A binder to this site on the DUF3806 domain-containing protein from Bacillales faced a mixed chemical problem: a strand edge with backbone groups to pair, hydrophobic side chains to cover, and a helical rim carrying both kinds of charge. All structures and binding outcomes here were computed, not measured.

Target sequence: MLVSPNEKIIHDNCETAIEYGKSFHKNLDYSETSITEVEEILDYYSKELNPGWIKSVIRTITRRKPTTNQLQSMALIWGVYLGEVIRNHNLDRCNWYVENVFGDGEVLHLQVGSVKAFPIDKVYKRLMNGPEDNILSFYDVIKYNVLEKESHS

Starting minibinder, 67 residues: MSRRRRFLVIDRPRDDSGREKTFSLIVEVDLSSSPPRVRVYGLNGDLLLIAELDDVRFFDAEVEEVQ

Predicted starting complex, target first:
Amino acid sequence: MLVSPNEKIIHDNCETAIEYGKSFHKNLDYSETSITEVEEILDYYSKELNPGWIKSVIRTITRRKPTTNQLQSMALIWGVYLGEVIRNHNLDRCNWYVENVFGDGEVLHLQVGSVKAFPIDKVYKRLMNGPEDNILSFYDVIKYNVLEKESHS
Amino acid sequence: MSRRRRFLVIDRPRDDSGREKTFSLIVEVDLSSSPPRVRVYGLNGDLLLIAELDDVRFFDAEVEEVQ
């Protein structure tokens, strides 16, 4: 059974994303263009994890990676914002749910019909794995492979 | 035993300005479900979405089965 999340969780994480965006001199306004701005922020954070080959070698030896909790917190903030951009452009079709999708715990995710999308996990993996599958490509797959219908009558 | 088949899909939708976008995806189809379900991954293995097959569209796609 699909369960709606507490809307305060969605709202508060989006407000946090907008506040952090101001620190990066970015105005996150739920536009599709703001996804590019979030990708730039994630790229900054990802480079803090992997600052280059010389710095990466030094970091491996002398500095610790962020804790799992820190990465999960960042993934929640930016992943919820990304999901809200998707939902705001598709209000009749797209909603947040909490469900034990994989059998190993509750997952906050977006759903459109039968389609379950995982923006929070996508941000987590973007931070861990780098830019090859960035959030722009994720958004585009959702937009074109799931949501593509005539937006008018 | 496995009822899961995997496909490399190179899809080519058009954006609002009519320009072609190209997506490379791994689509895993679970034929044991009715209706069939799919898992869509990026090329690096990140799971992007789970869906019933009929709820995902492809546009002028090249499709090749992979392991």

Residues belong to the binder unless marked as the target's. At the outset, the binder's fourth strand paired with the target's strand at K116, while its loops reached the helix bearing target Y144 and N145. Each round mutated the working design, the best one so far.

In round 1, P13L+A51D was predicted to weaken binding sharply. Loop residue P13 had rested against target Y144, and A51, in the fourth strand, against target V115. The variant could not be placed reliably, perhaps because aspartate brought a charge to a hydrophobic contact.

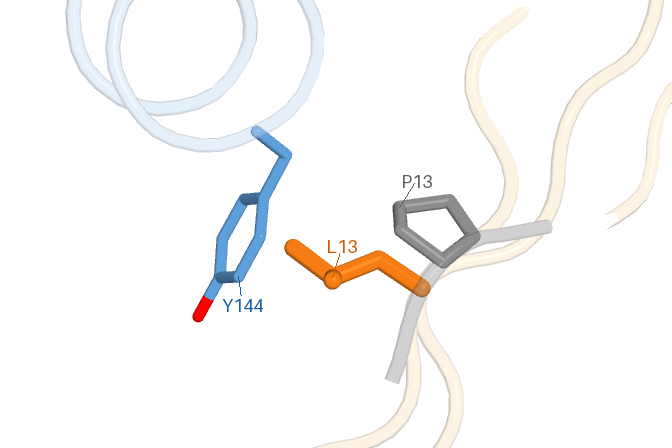
P13L overlaid on the earlier pose near target Y144, with the old side chain gray, the new one orange and target residues blue. In every panel, a dashed line is a polar contact in that particular model; the description keeps to bonds found in a majority of the models.

Round 2 tried F23N+I50G+F58M, and predicted binding was far weaker, with no dependable pose. F23, in the second strand, had covered target D140 and Y144, while F58 only grazed target N145. I50 had paired with target K116 and touched target F102 and F118, so glycine probably cost both packing and strand rigidity.

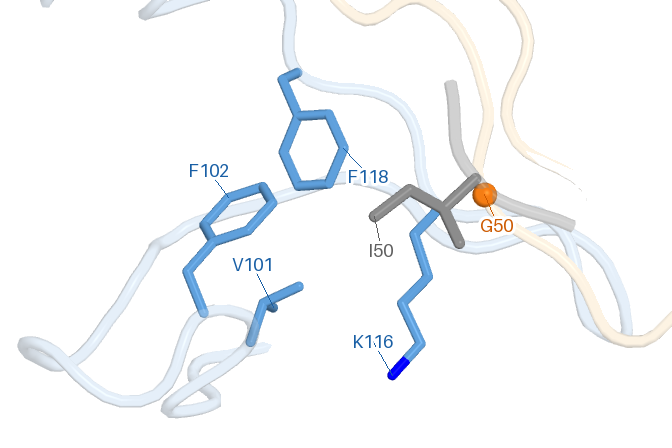
I50G on the earlier pose, beside target F102, K116 and F118.

A51W+R57N, in round 3, greatly weakened modelled binding and left the pose uncertain. Tryptophan may have been too large for alanine's place against target V115. Loop residue R57 had bonded to target N145 through its backbone, which asparagine could in principle also do.

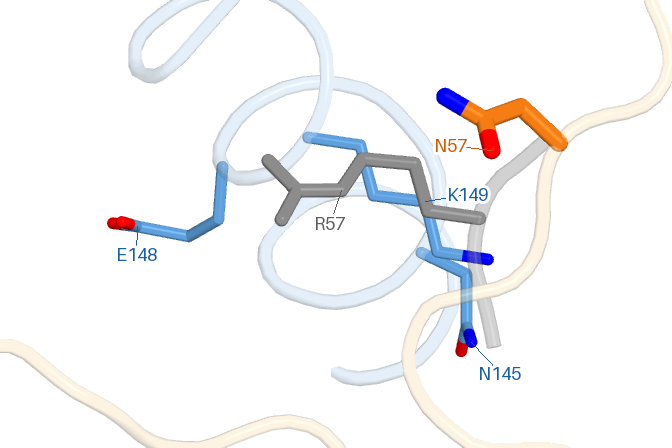
R57N near target N145, E148 and K149.

With F23Y+L49E in round 4, binding was again predicted to be much weaker, and no clear pose emerged. Tyrosine added a hydroxyl to the ring that had met target D140 and Y144. Glutamate, the likelier problem, replaced a fourth-strand leucine that had lain against hydrophobic target V115.

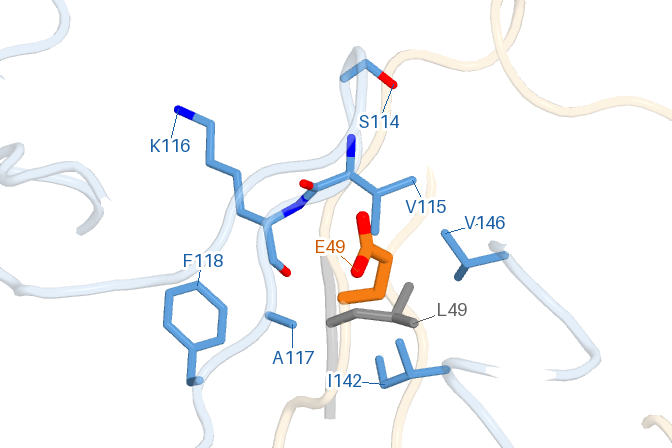
L49E on the earlier pose, among target V115, A117, I142 and V146.

Round 5, K21D+R57L, was predicted to weaken binding severely. Loop residue K21 had touched target Y144 and formed a salt bridge with target D140, so aspartate plausibly turned attraction into repulsion. Without a trustworthy pose, the fate of the backbone bonds at position 57 was unknown.

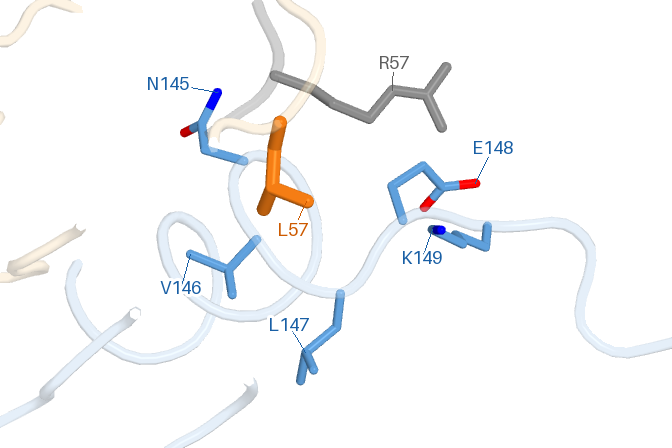
R57L on the earlier pose, near target N145, E148 and K149.

Predicted binding weakened steeply with D46H+E52T in round 6, and the placement became unreliable. Histidine removed the loop charge that had paired with target K122, which may have outweighed any relief from nearby target D133. E52 had met target S114 through packing and a backbone hydrogen bond.

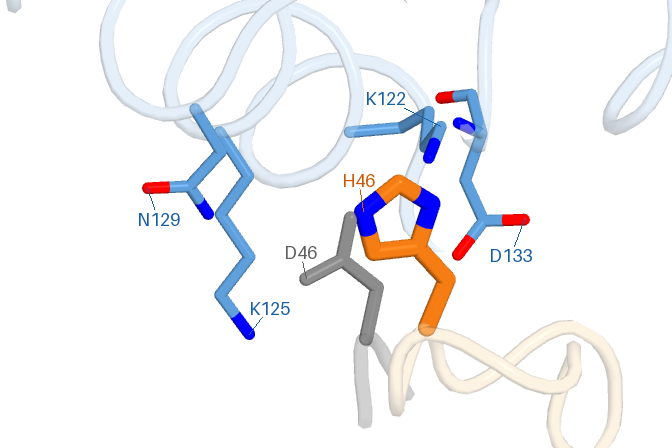
D46H on the earlier pose, near target K122, K125 and D133.

Round 7 introduced D11V+L48N+F59L, which greatly weakened predicted binding and gave no settled pose. Valine could not reproduce the hydrogen bond from D11 to target N145, and F59 had touched target E148. L48 had nestled among target K122, F138 and V141, a largely nonpolar spot that probably suited asparagine poorly.

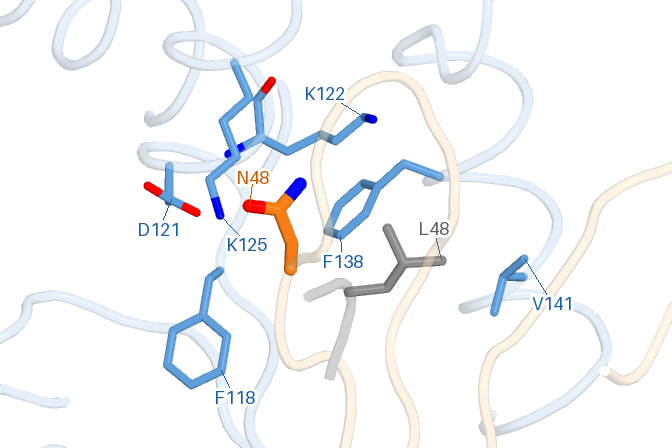
L48N on the earlier pose, among target K122, F138 and V141.

In round 8, D15R+L25T made computed binding far weaker, with no reliable placement. The contacts did not explain this, since D15 had only brushed target Y144, and L25 target V141 and N145. Threonine may have disturbed the binder's own packing around its second strand.

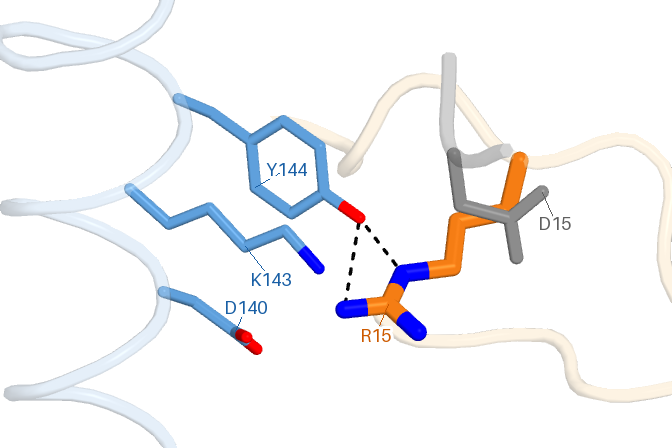
D15R near target D140, K143 and Y144.

Round 9, D16E+R57H, was predicted to strengthen binding and became the working design. The longer loop residue E16 kept the salt bridge to target K143 and reached target H152, despite approaching acidic target E32 and E148. H57 preserved the backbone bonds to target N145. Elsewhere, L25, L49 and F58 gained packing against target V141, A117 and N145, respectively. Neither mutation could be credited alone.

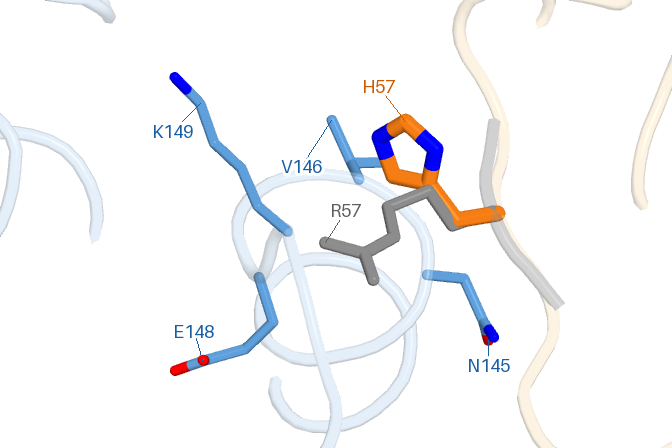
R57H beside target N145, V146, E148 and K149.

S24D+G42K followed in round 10 and was predicted to weaken binding drastically, leaving the pose unresolved. Strand residue S24 had made no lasting target contact, and loop residue G42 had only skimmed target D133, so lost contacts offered little explanation.

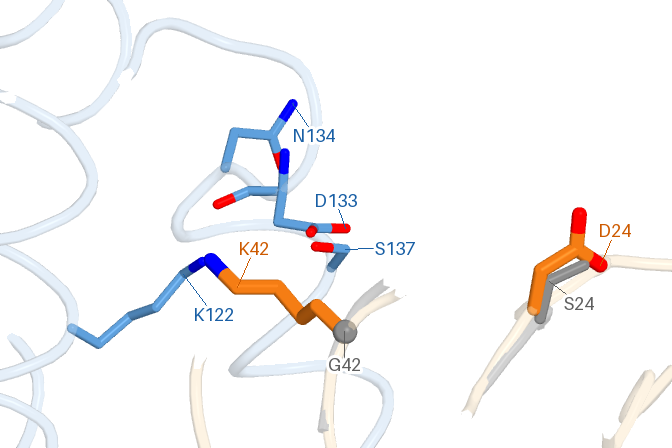
S24D+G42K on the earlier pose, with target K122, D133 and S137.

Round 11 combined L25Q+I50S+A51P, and modelled binding weakened greatly, with no credible pose. The replaced residues had packed against target V141, F118 and V115, respectively. Polar side chains probably covered that surface poorly, and proline could have distorted the strand beside its pairing with target K116.

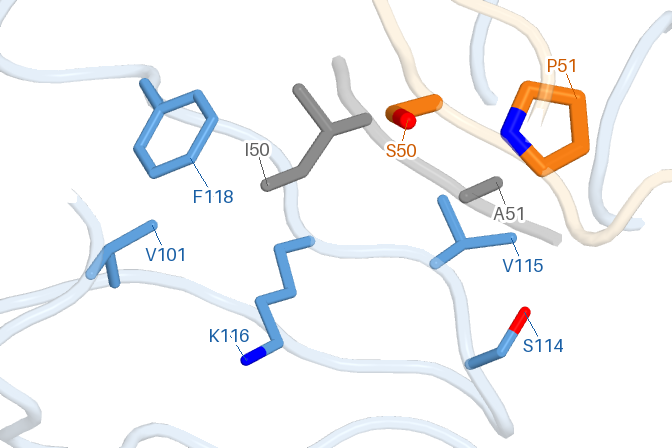
I50S+A51P on the earlier pose, along target V115, K116 and F118.

In round 12, L49F+H57K+F59Y strengthened predicted binding, and all three mutations entered the working design. Where leucine had touched target V115 and A117, the larger F49 also reached target V141, I142 and V146, apparently filling a hydrophobic space between strand and helix. K57 kept the backbone bonds and lay along target E148 and K149. Y59 gave up packing against target E150 and S151 but stayed on target Y144, adding a hydrogen bond to its backbone. The separate contributions were not isolated.

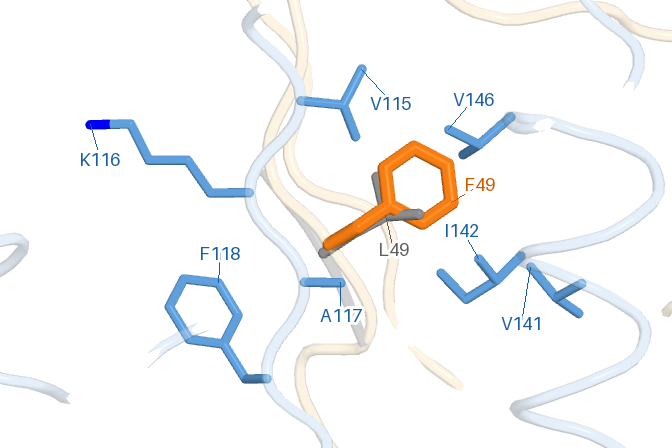
L49F among target V115, A117, V141, I142 and V146.

Round 13, K21V+K57Q+F58L, was predicted to weaken binding heavily and yielded no firm pose. Valine removed the charge that had paired with target D140, a plausible cause shared with round 5. Glutamine replaced the lysine lying along target E148 and K149, while F58 had made only marginal contact.

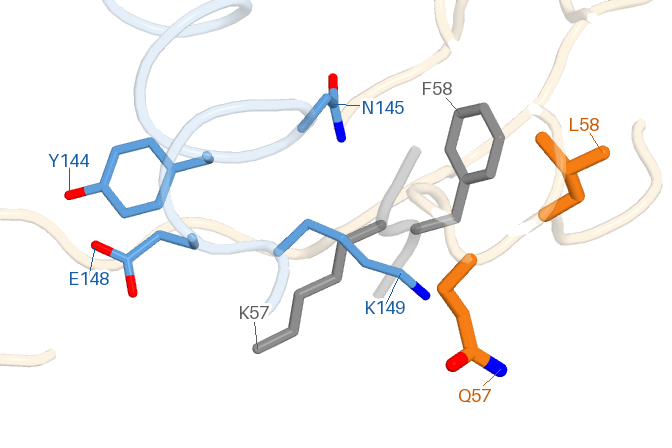
K57Q+F58L on the earlier pose, near target N145, E148 and K149.

P13V+K57R weakened predicted binding in round 14. V13 still touched target Y144, and R57 kept the backbone bonds while trading packing against target E148 for a hydrogen bond to target H152. F23 lost contact with target N145, and L48 with target V141, suggesting a looser fit.

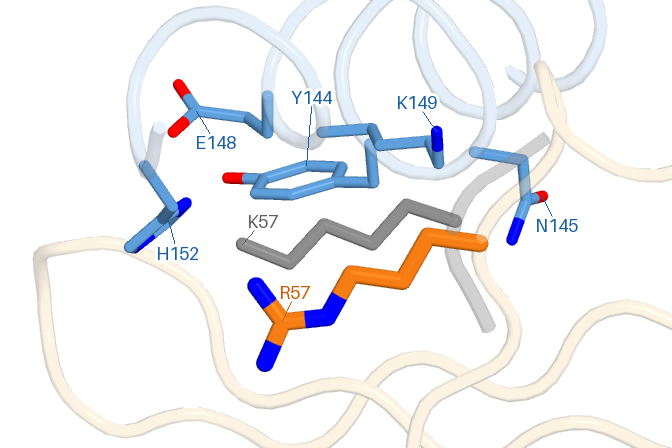
K57R near target N145, E148, K149 and H152.

Round 15 brought G42K+Q67G, and binding was predicted to weaken. Position 67 made no steady target contact before or after. K42 gained hydrogen bonds to target S137 and the backbone of target E132, but put its positive charge near target K122. Meanwhile N44, V56 and K57 lost packing against target D133, N145 and E148, respectively.

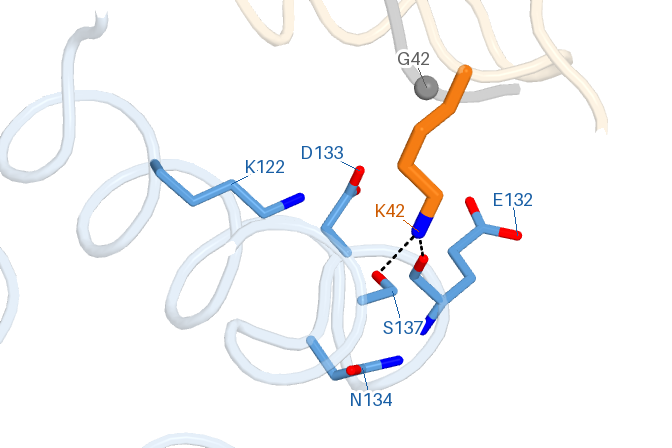
G42K near target K122, E132 and S137.

In round 16, G42K+E64R likewise weakened modelled binding. Position 64, in the fifth strand, stayed out of steady contact, and the gains and losses matched round 15, pointing to the shared lysine.

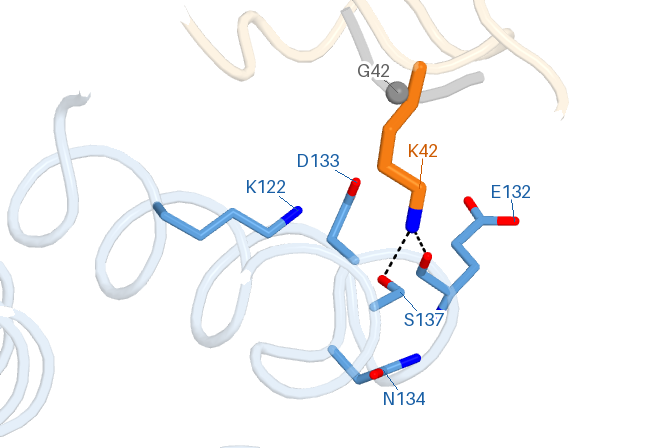
G42K with target K122, E132, D133 and S137.

F49L+D55E+K57R, in round 17, was predicted to weaken binding substantially. Leucine retained target V115 and A117 but no longer reached target V141, I142 or V146. E55 kept a hydrogen bond to target S114 and added contact with target V115, while R57 kept only its backbone bonds. The loss exceeded that of round 14, which also contained K57R, suggesting without proving that the ring at 49 mattered.

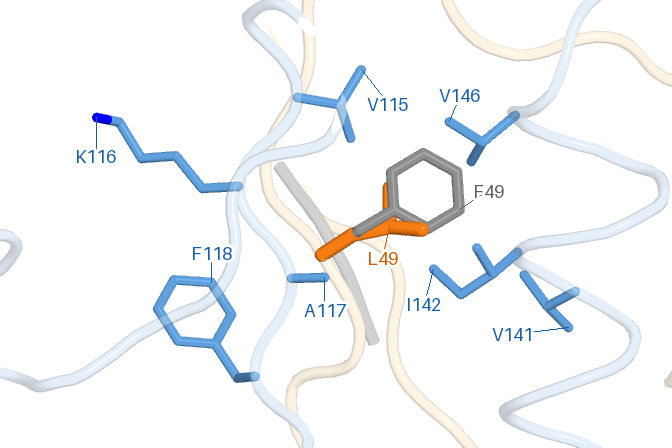
F49L among target V115, A117, V141, I142 and V146.

Round 18 tested L47K+F49H+Y59H, which left predicted binding far weaker and the pose undetermined. Loop residue L47 had covered target F102 and F118, F49 had occupied the hydrophobic space, and Y59 had held target Y144. Charged or more polar replacements were probably costly to bury.

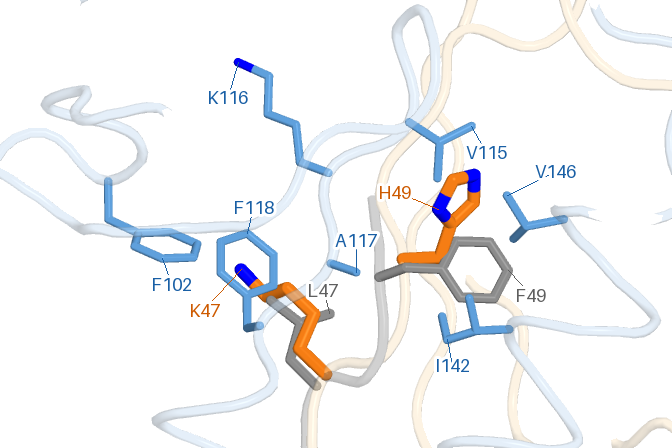
L47K+F49H on the earlier pose, near target F102, V115, F118 and I142.

In round 19, R4L+G42K was predicted to weaken binding. Position 4 had no steady target contact in either form. K42 again made its hydrogen bonds close to target K122, and N44 and V56 again lost packing. Repulsion and displaced loops plausibly outweighed the new bonds.

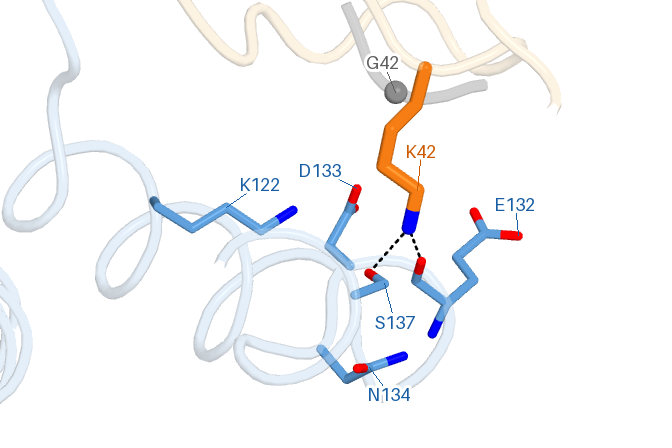
G42K beside target K122, E132, N134 and S137.

The best design came from round 12. It carried D16E+L49F+R57K+F59Y relative to the start and was predicted to bind far more strongly, with a confidently modelled interface.

Final sequence: MSRRRRFLVIDRPRDESGREKTFSLIVEVDLSSSPPRVRVYGLNGDLLFIAELDDVKFYDAEVEEVQ

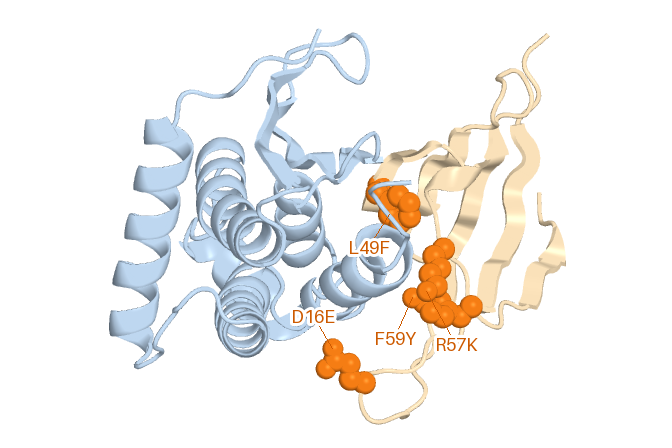
The final complex, with the target pale blue, the binder pale orange and side chains that differ from the start as orange spheres.

The predictions favored a hydrophobic stretch from 47 to 51, with the backbones of L48 and I50 paired to target F118 and K116. L47 and I50 covered target F102 and F118, L48 met target F138 and V141, aromatic F49 spanned strand and helix, and small A51 sat against target V115. Around this core they favored a positive residue at 21 facing target D140, an acid at 46 facing target K122, and aromatic rings at 23 and 59 against target Y144. Position 57 held target N145 through its backbone, with lysine adding packing.

The predictions disfavored charged or polar residues in the hydrophobic stretch, glycine or proline in the pairing strand, a bulky residue at 51, loss of the charges at 21 or 46, and lysine at 42. Every round combined mutations, so these preferences for individual positions remained inferences.